The target is AP-3 complex subunit mu-1.

Target sequence: MIHSLFIINPSGDVFMEKHWKSVIHRSVCDYFFDAQRKAASPDDIQPIIATPHHYLISIFRCNMFFVAVTTTEGK

Starting binder sequence: NKKRISKEELEIAKAALEILKEVKEEHKENPLEEFDEDELDEIIDDVEEFIDDEDQDEETFDELLLKAFKRIAKYYLLKAN

In silico complex, binder last:
């Protein structure tokens, strides 16, 4: 189940947010920014980032990051 | 009158289509048992139609974006396991 999608430019600006679930903590994006900061390039960012309540699936295409936020759903 | 999508939203739809097609090509080379490629094909067709549509409304964009990324996320989660 996808809770949200964030679209982020390489500069770190979130220029689009889509939310399909009403309960998403804004701090979820900080997990992605931490990974971005540690990576030498967009290709080095881990595609799946596990958090206590969500997975973040990050895809870099067309000079944009597509960061999908899913639930772990009892995993 | 439904709201029409912006130029930026259209570029996002085109990027989503490229990601969907890449997932399809990767799946063809290394099929994953649990992945429904028929559903992926359906979404690809829908997004292609939307991109060529003269009436690109925000509501349809939101629905297609959700459908697209449900399949994309499923693929990458299955691939990681």
């Amino acid at each position: 189940m996808i809770h949200s999608l964030f679209i982020i430019n390489p500069s770190g600006d979130v220029f689009m947010e889509k939310h399909w679930k009403s309960v998403i903590h804004r701090s979820v994006c900080d997990y992605f920014f931490d990974a971005q900061r540690k990576a030498a390039s967009p290709d080095d960012i881990q595609p799946i980032i596990a958090t206590p309540h969500h997975y973040l699936i990050s895809i870099f295409r067309c000079n944009m990051f597509f960061v999908a936020v899913t639930t772990t759903e009892g995993k | 009158n439904k709201k029409r999508i912006s130029k930026e939203e259209l570029e996002i739809a085109k990027a989503a289509l490229e990601i969907l097609k890449e997932v399809k090509e990767e799946h063809k080379e290394n099929p994953l048992e649990e992945f429904d490629e028929d559903e992926l094909d359906e979404i690809i067709d829908d997004v292609e139609e939307f991109i060529d549509d003269e009436d690109q409304d925000e509501e349809t964009f939101d629905e297609l974006l959700l459908k697209a990324f449900k399949r994309i996320a499923k693929y990458y989660l299955l691939k990681a396991n």

Every structure and outcome here reflects a computed picture of the interface, and none was measured at the bench.

Trial 1 made two mutations in the starting minibinder, E22R and F69L. In helix 1, E22 had formed a salt bridge with target R61, while in helix 3, F69 had packed against target L5 and F66. Predicted binding was far weaker, so the starting design remained the running best. The variant could not be placed reliably on the target. Arginine facing arginine would repel, and leucine would cover less hydrophobic surface than phenylalanine, but either change could have caused the loss.

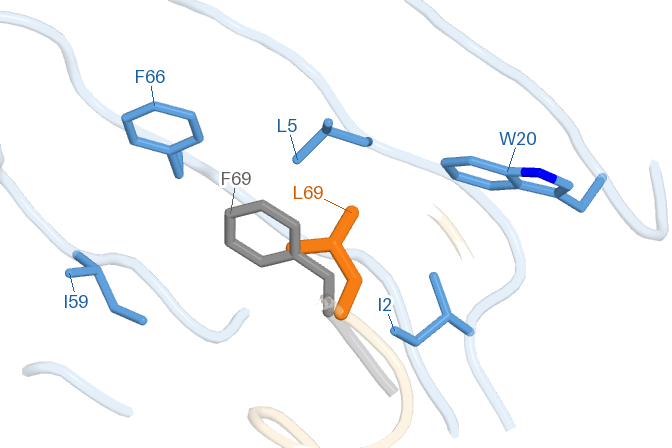
F69L near target I2, L5, W20, I59 and F66, with the old side chain gray, the new one orange and target residues blue. In every panel, a dashed line is a polar contact in that particular model; the text goes by what most predictions agree on, which may be fewer bonds.

Trial 2 tested E22I alone, replacing the salt-bridge partner of target R61 with a hydrophobic residue. Predicted binding weakened, and the mutation was dropped. I22 still lay against R61 but had no charge to offer it. Binder E8 gained contact with target F15, while binder E58 and F61 lost target K18, and binder L66 lost target I2. Packing alone seemed a poor substitute for the charge pair.

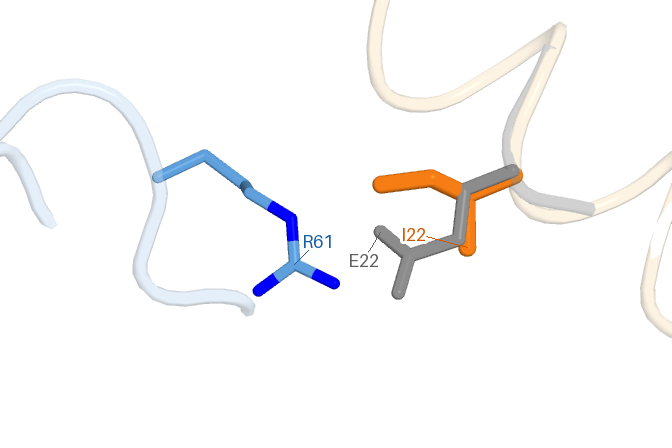
E22I beside target R61.

Trial 3 introduced L65F in helix 3, where the leucine had rested on target L5. The result was much weaker predicted binding, and L65 stayed. No convincing complex emerged. Both side chains are hydrophobic, so the likely problem was shape: a rigid ring may not fit where a branched leucine did.

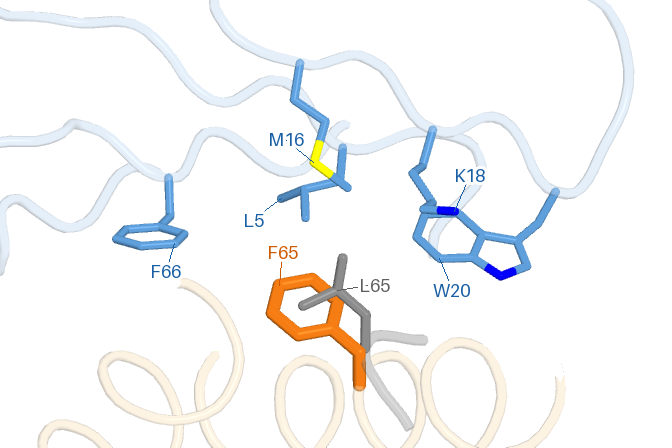
L65F among target L5, M16, K18, W20 and F66.

Trial 4 combined E18D and L77E. Binder E18 had formed a salt bridge with target R61, and L77 had packed against target I48, Y55 and I57. Predicted binding fell sharply, and neither mutation was kept. D18 lay against target C62 without the salt bridge, and E77 made no lasting contact. Elsewhere, binder E8 reached target F15 and binder L65 reached target W20, while binder F61 lost target M16. A carboxylate suits a hydrophobic patch poorly, making L77E a plausible culprit, though it was not isolated.

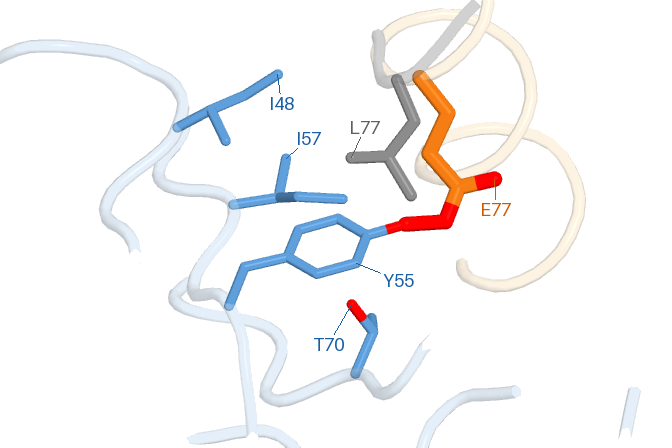
L77E near target I48, Y55, I57 and T70.

Trial 5 paired I12V with L65W. I12, in helix 1, had touched target I7, M16 and M64, and L65 had touched target L5. This pair was predicted to bind far more weakly and was discarded. Its position on the target was uncertain. Valine may have left a small gap, while tryptophan probably aggravated the crowding suspected with phenylalanine at binder position 65.

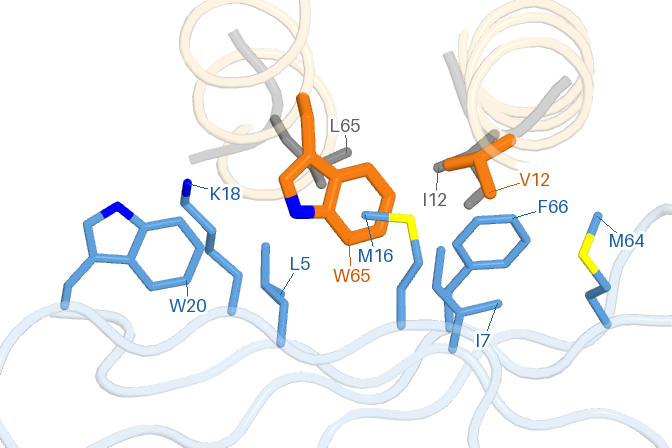
I12V and L65W with target L5, I7, M16, K18, W20, M64 and F66.

Trial 6 made K70V and I72Y in helix 3. K70 had packed against target I2, whereas I72 had only grazed target I59. Predicted binding was much weaker, leaving the running best unchanged. There was no dependable pose to inspect. Valine is less favorable in a helix than lysine, and tyrosine needs more room than isoleucine, so the binder's own fold might have suffered.

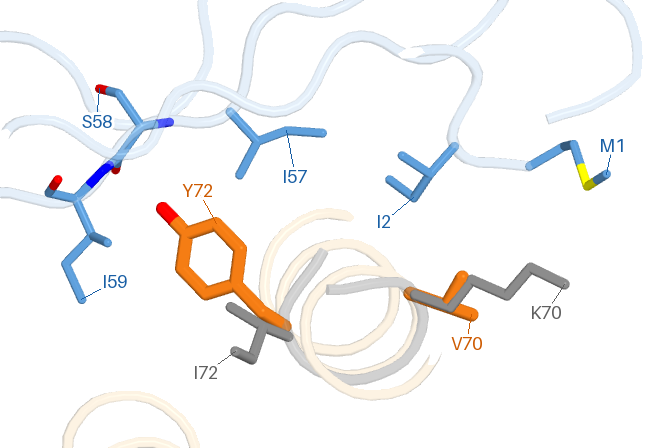
K70V and I72Y near target M1, I2, I57, S58 and I59.

Trial 7 brought together F61Q and L66V. Binder F61 had lain against target M16 and K18, and binder L66 against target I2 and W20. A large drop in predicted binding ruled the pair out. The variant found no clear placement. Both mutations reduced hydrophobic surface on the same face of helix 3, which may have loosened that part of the interface.

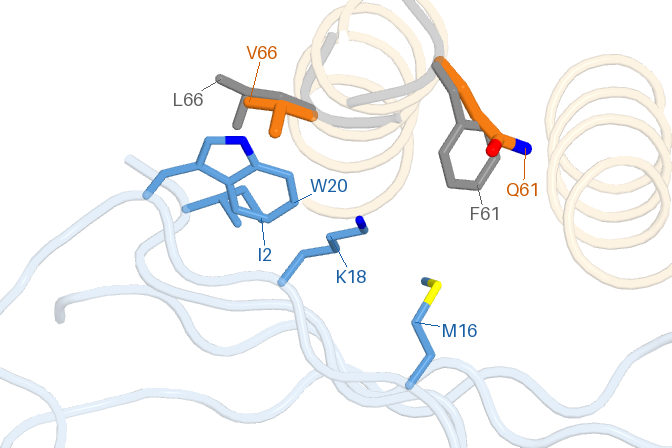
F61Q and L66V, laid onto the earlier design's pose, with target I2, M16, K18 and W20.

Trial 8 substituted E22P and D62P. Binder E22 had formed a salt bridge with target R61, and binder D62 another with target K18. Predicted binding became far weaker, and both acids were retained. No reliable complex was modelled. Proline lacks both a charge and the backbone NH used in helical hydrogen bonding, so these mutations could have distorted both helices as well as removing the salt bridges.

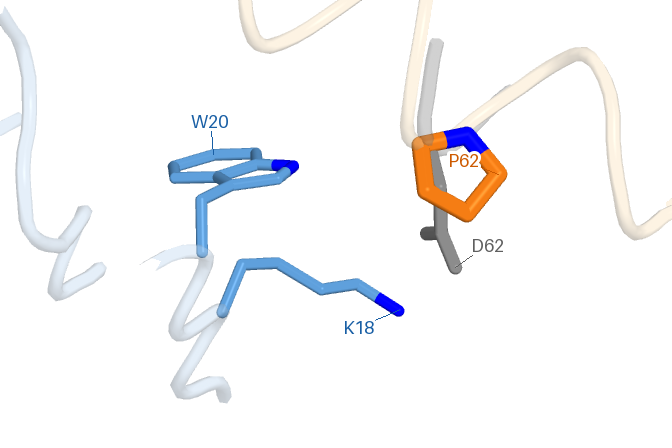
D62P, laid onto the earlier design's pose, beside target K18 and W20.

Trial 9 tested E11F with L65R. Binder E11 had just brushed target M64, and L65 had packed on target L5. The variant was set aside with much weaker predicted binding. Its docking was unresolved. Arginine would bring a long, charged side chain into a hydrophobic contact near the positive target K18, a likely mismatch, although E11F may also have contributed.

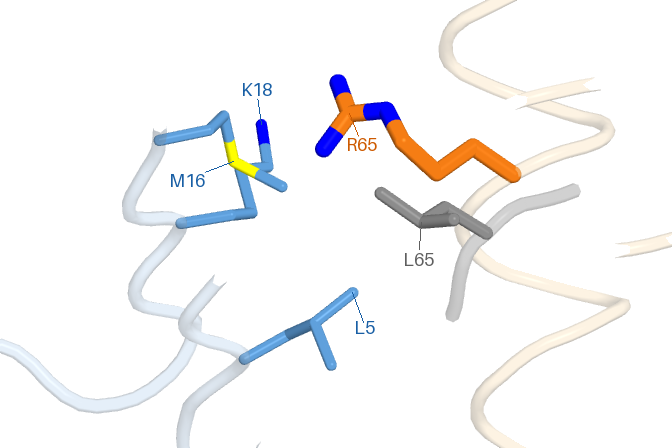
L65R near target L5, M16 and K18.

Trial 10 made the single mutation F69D, at the ring that had packed against target L5 and F66. Predicted binding was greatly weakened, and F69 stayed. The variant had no trustworthy pose. Aspartate would remove a broad nonpolar surface and put a charge where water could hardly reach it. This mutation stood alone, so it gave direct evidence that position 69 mattered to the prediction.

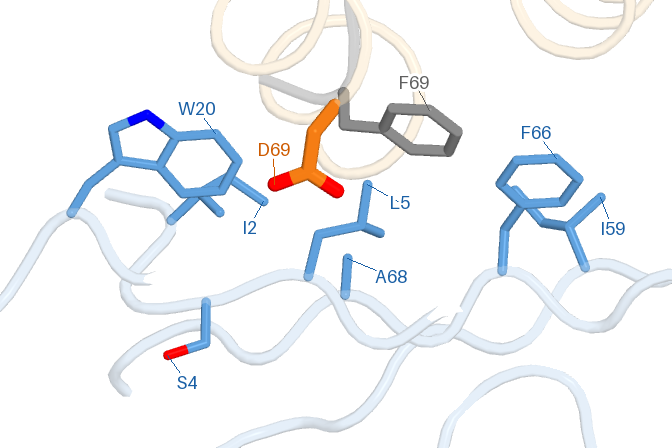
F69D, laid onto the earlier design's pose, with target residues including I2, L5, W20, I59 and F66.

Trial 11 introduced L78A in helix 3, at a residue with no consistent target contact. Predicted binding was essentially unchanged, and the mutation was not carried forward. A78 likewise stayed clear of the target. Binder E9 gained a salt bridge with target K18 and binder L65 touched target W20, while binder L66 lost target I2. Position 78 apparently contributed little, although its neighbor L77 sat in the interface.

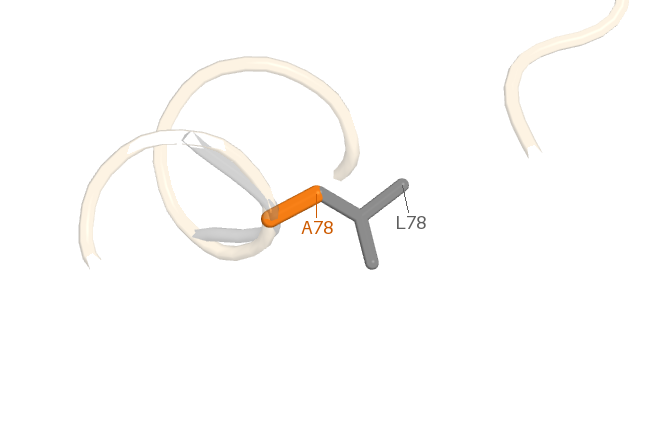
L78A, with no target residue close enough to be drawn.

Trial 12 combined E9A and F69L. Binder E9 had only skimmed target M16 and K18, while F69 had packed against target L5 and F66. The prediction was for far weaker binding, so the starting design remained the running best. No well-defined complex appeared. F69L had now accompanied a large loss with different partners, suggesting that leucine could not replace the ring, though it was never tested alone.

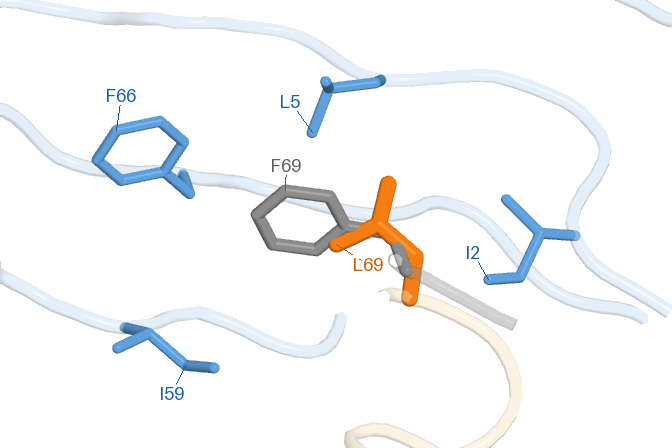
F69L with target I2, L5, I59 and F66.

Trial 13 made I12Y and I19Y in helix 1. I12 had contacted target I7, M16 and M64, and I19 had contacted target I59, R61 and F66. Predicted binding dropped steeply, and both isoleucines stayed. The variant could not be positioned with confidence. Tyrosines at these closely packed sites may have held the helix away from the target.

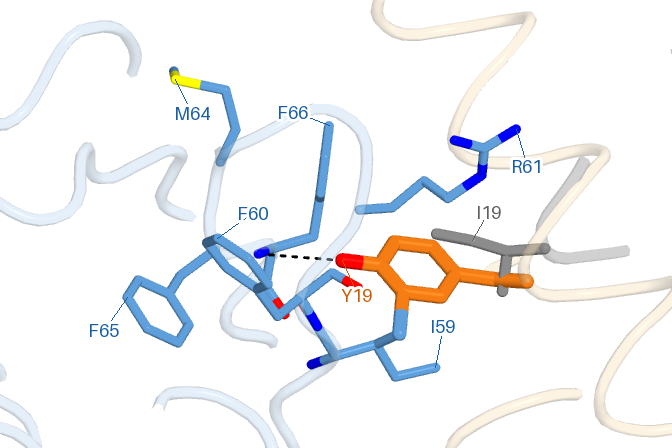
I19Y near target residues including I59, R61, M64 and F66.

Trial 14 paired E9D with I19A. Binder E9 had lightly touched target M16 and K18, and I19 had packed against target I59, R61 and F66. Much weaker predicted binding meant that neither was adopted. The pose was again uncertain. E9D preserved the charge, whereas alanine removed most of a hydrophobic side chain, making I19A the likelier cause. Together with the tyrosine variant, this hinted that position 19 needed an intermediate size.

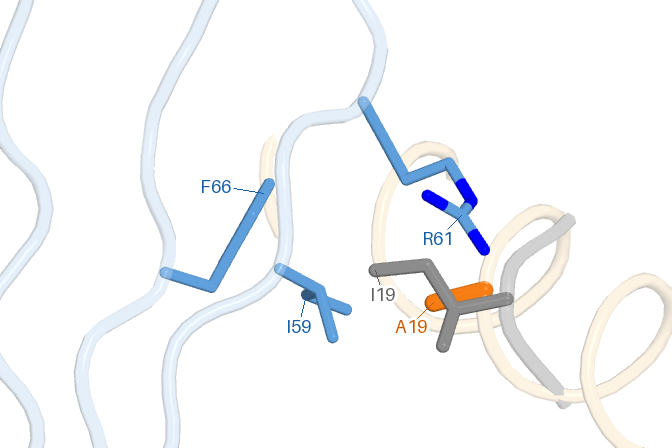
I19A with target I59, R61 and F66.

Trial 15 introduced L66Y in helix 3, where the leucine had touched target I2 and W20. Predicted binding was stronger, and this variant became the running best. Y66 kept both partners, while binder E9 gained packing against target M16, and binder L65 against target K18. The broader aromatic ring probably covered I2 and W20 more fully. That reading also fitted the loss seen when the smaller valine was tried here alongside F61Q.

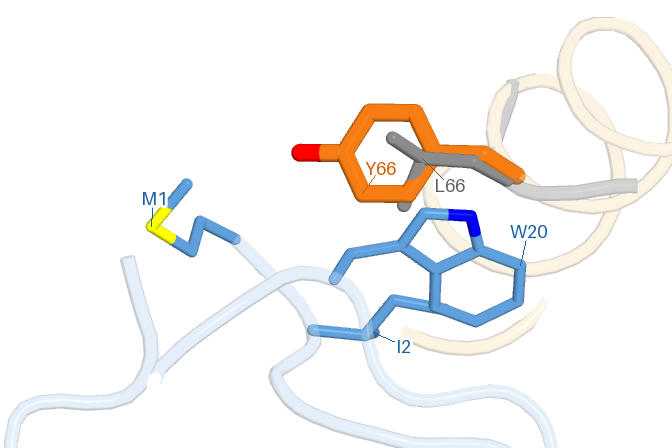
L66Y beside target M1, I2 and W20.

Trial 16 added E11I to the L66Y design, changing a glutamate at the fringe of target M64. Predicted binding was weaker, and E11 was kept. I11 made only the same glancing contact, and binder E9 lost its packing against target M16. The added hydrophobic surface apparently found little to bury itself against, but the contacts did not fully explain the decline.

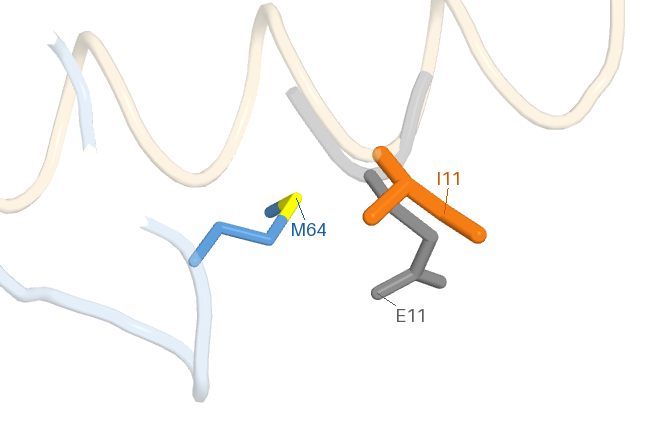
E11I near target M64.

Trial 17 added S6N and K70D to the L66Y design. Binder S6, in a loop, had no persistent target contact, and K70 now only grazed target I2. The pair strengthened predicted binding, and both mutations entered the running best. N6 remained out of contact, but D70 packed against target I2 and hydrogen-bonded to its backbone. Binder E8 also gained contact with target F15, and binder I12 with target M64. Aspartate can accept a hydrogen bond from a backbone NH, which lysine and valine side chains cannot. K70D was therefore the likelier contributor, although no variant separated it from S6N.

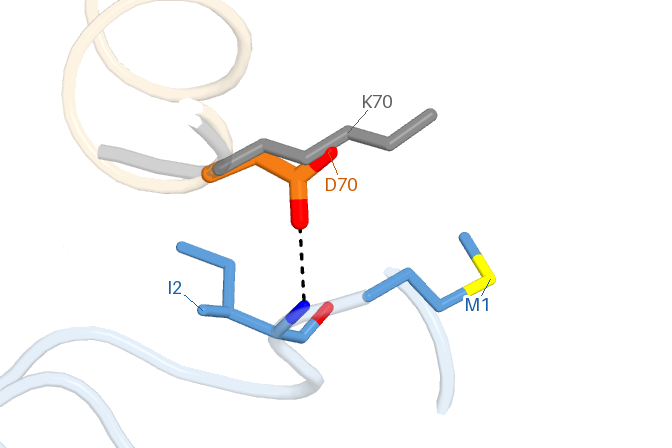
K70D beside target M1 and I2.

Trial 18 shortened two helix 1 acids through E18D and E22D. In the running best, binder E18 had only brushed target R61 and C62, while E22 had kept its salt bridge with R61. Predicted binding stayed about the same, and the pair was not adopted. D22 preserved the salt bridge, and D18 packed against R61 and made a backbone hydrogen bond with it. Charge thus seemed to matter more than length at position 22. The tolerance of E18D here also pointed toward L77E as the main problem in trial 4, though the backgrounds differed.

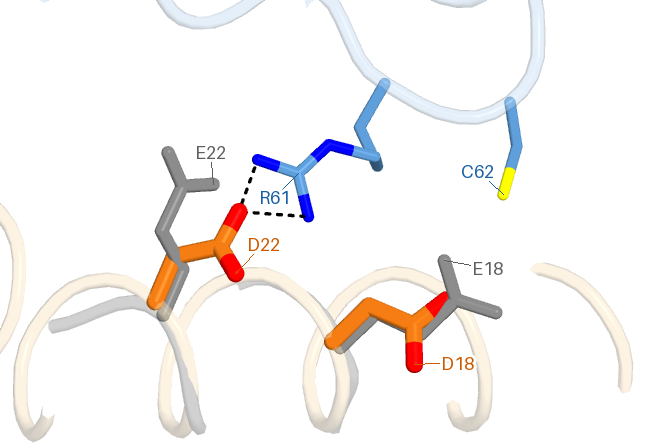
E18D and E22D with target R61 and C62.

The overall best was the design from trial 17, carrying S6N, L66Y and K70D. It had a confidently modelled interface and far stronger predicted binding than the start.

Final binder sequence: NKKRINKEELEIAKAALEILKEVKEEHKENPLEEFDEDELDEIIDDVEEFIDDEDQDEETFDELLYKAFDRIAKYYLLKAN

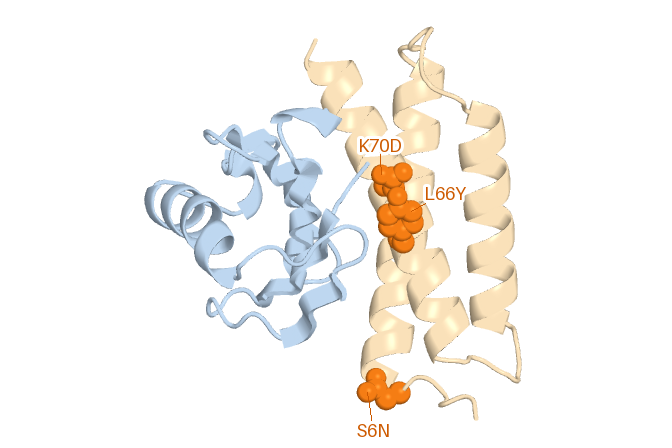
The whole final complex, with the target pale blue, the binder pale orange and the side chains that differ from the start as orange spheres.

For this target, the predictions favored a binder that laid well-fitted hydrophobic side chains across the strands. On helix 1, I12 covered target I7, M16 and M64, the small A15 sat against target C62 and F66, and I19 met target I59, R61 and F66. On helix 3, leucine was preferred at position 65, against target L5, K18 and W20, and phenylalanine at 69, against target L5 and F66. Binder A73, Y76 and L77 covered target I57, with Y76 extending to I59 and L77 to I48 and Y55. Tyrosine was favored over leucine at binder position 66, beside target I2 and W20.

Around this core, the favored design placed acids against polar partners: binder E22 with target R61, binder D62 with target K18 and W20, and binder D70 with the backbone of target I2. The predictions argued most directly against a bulky ring at binder position 65, aspartate at 69, and trading the acid at 11 or 22 for isoleucine. With less certainty, because those mutations came in pairs, they also discouraged resizing I12 or I19, shrinking F69, putting charge at 65 or 77, and placing proline within the helices.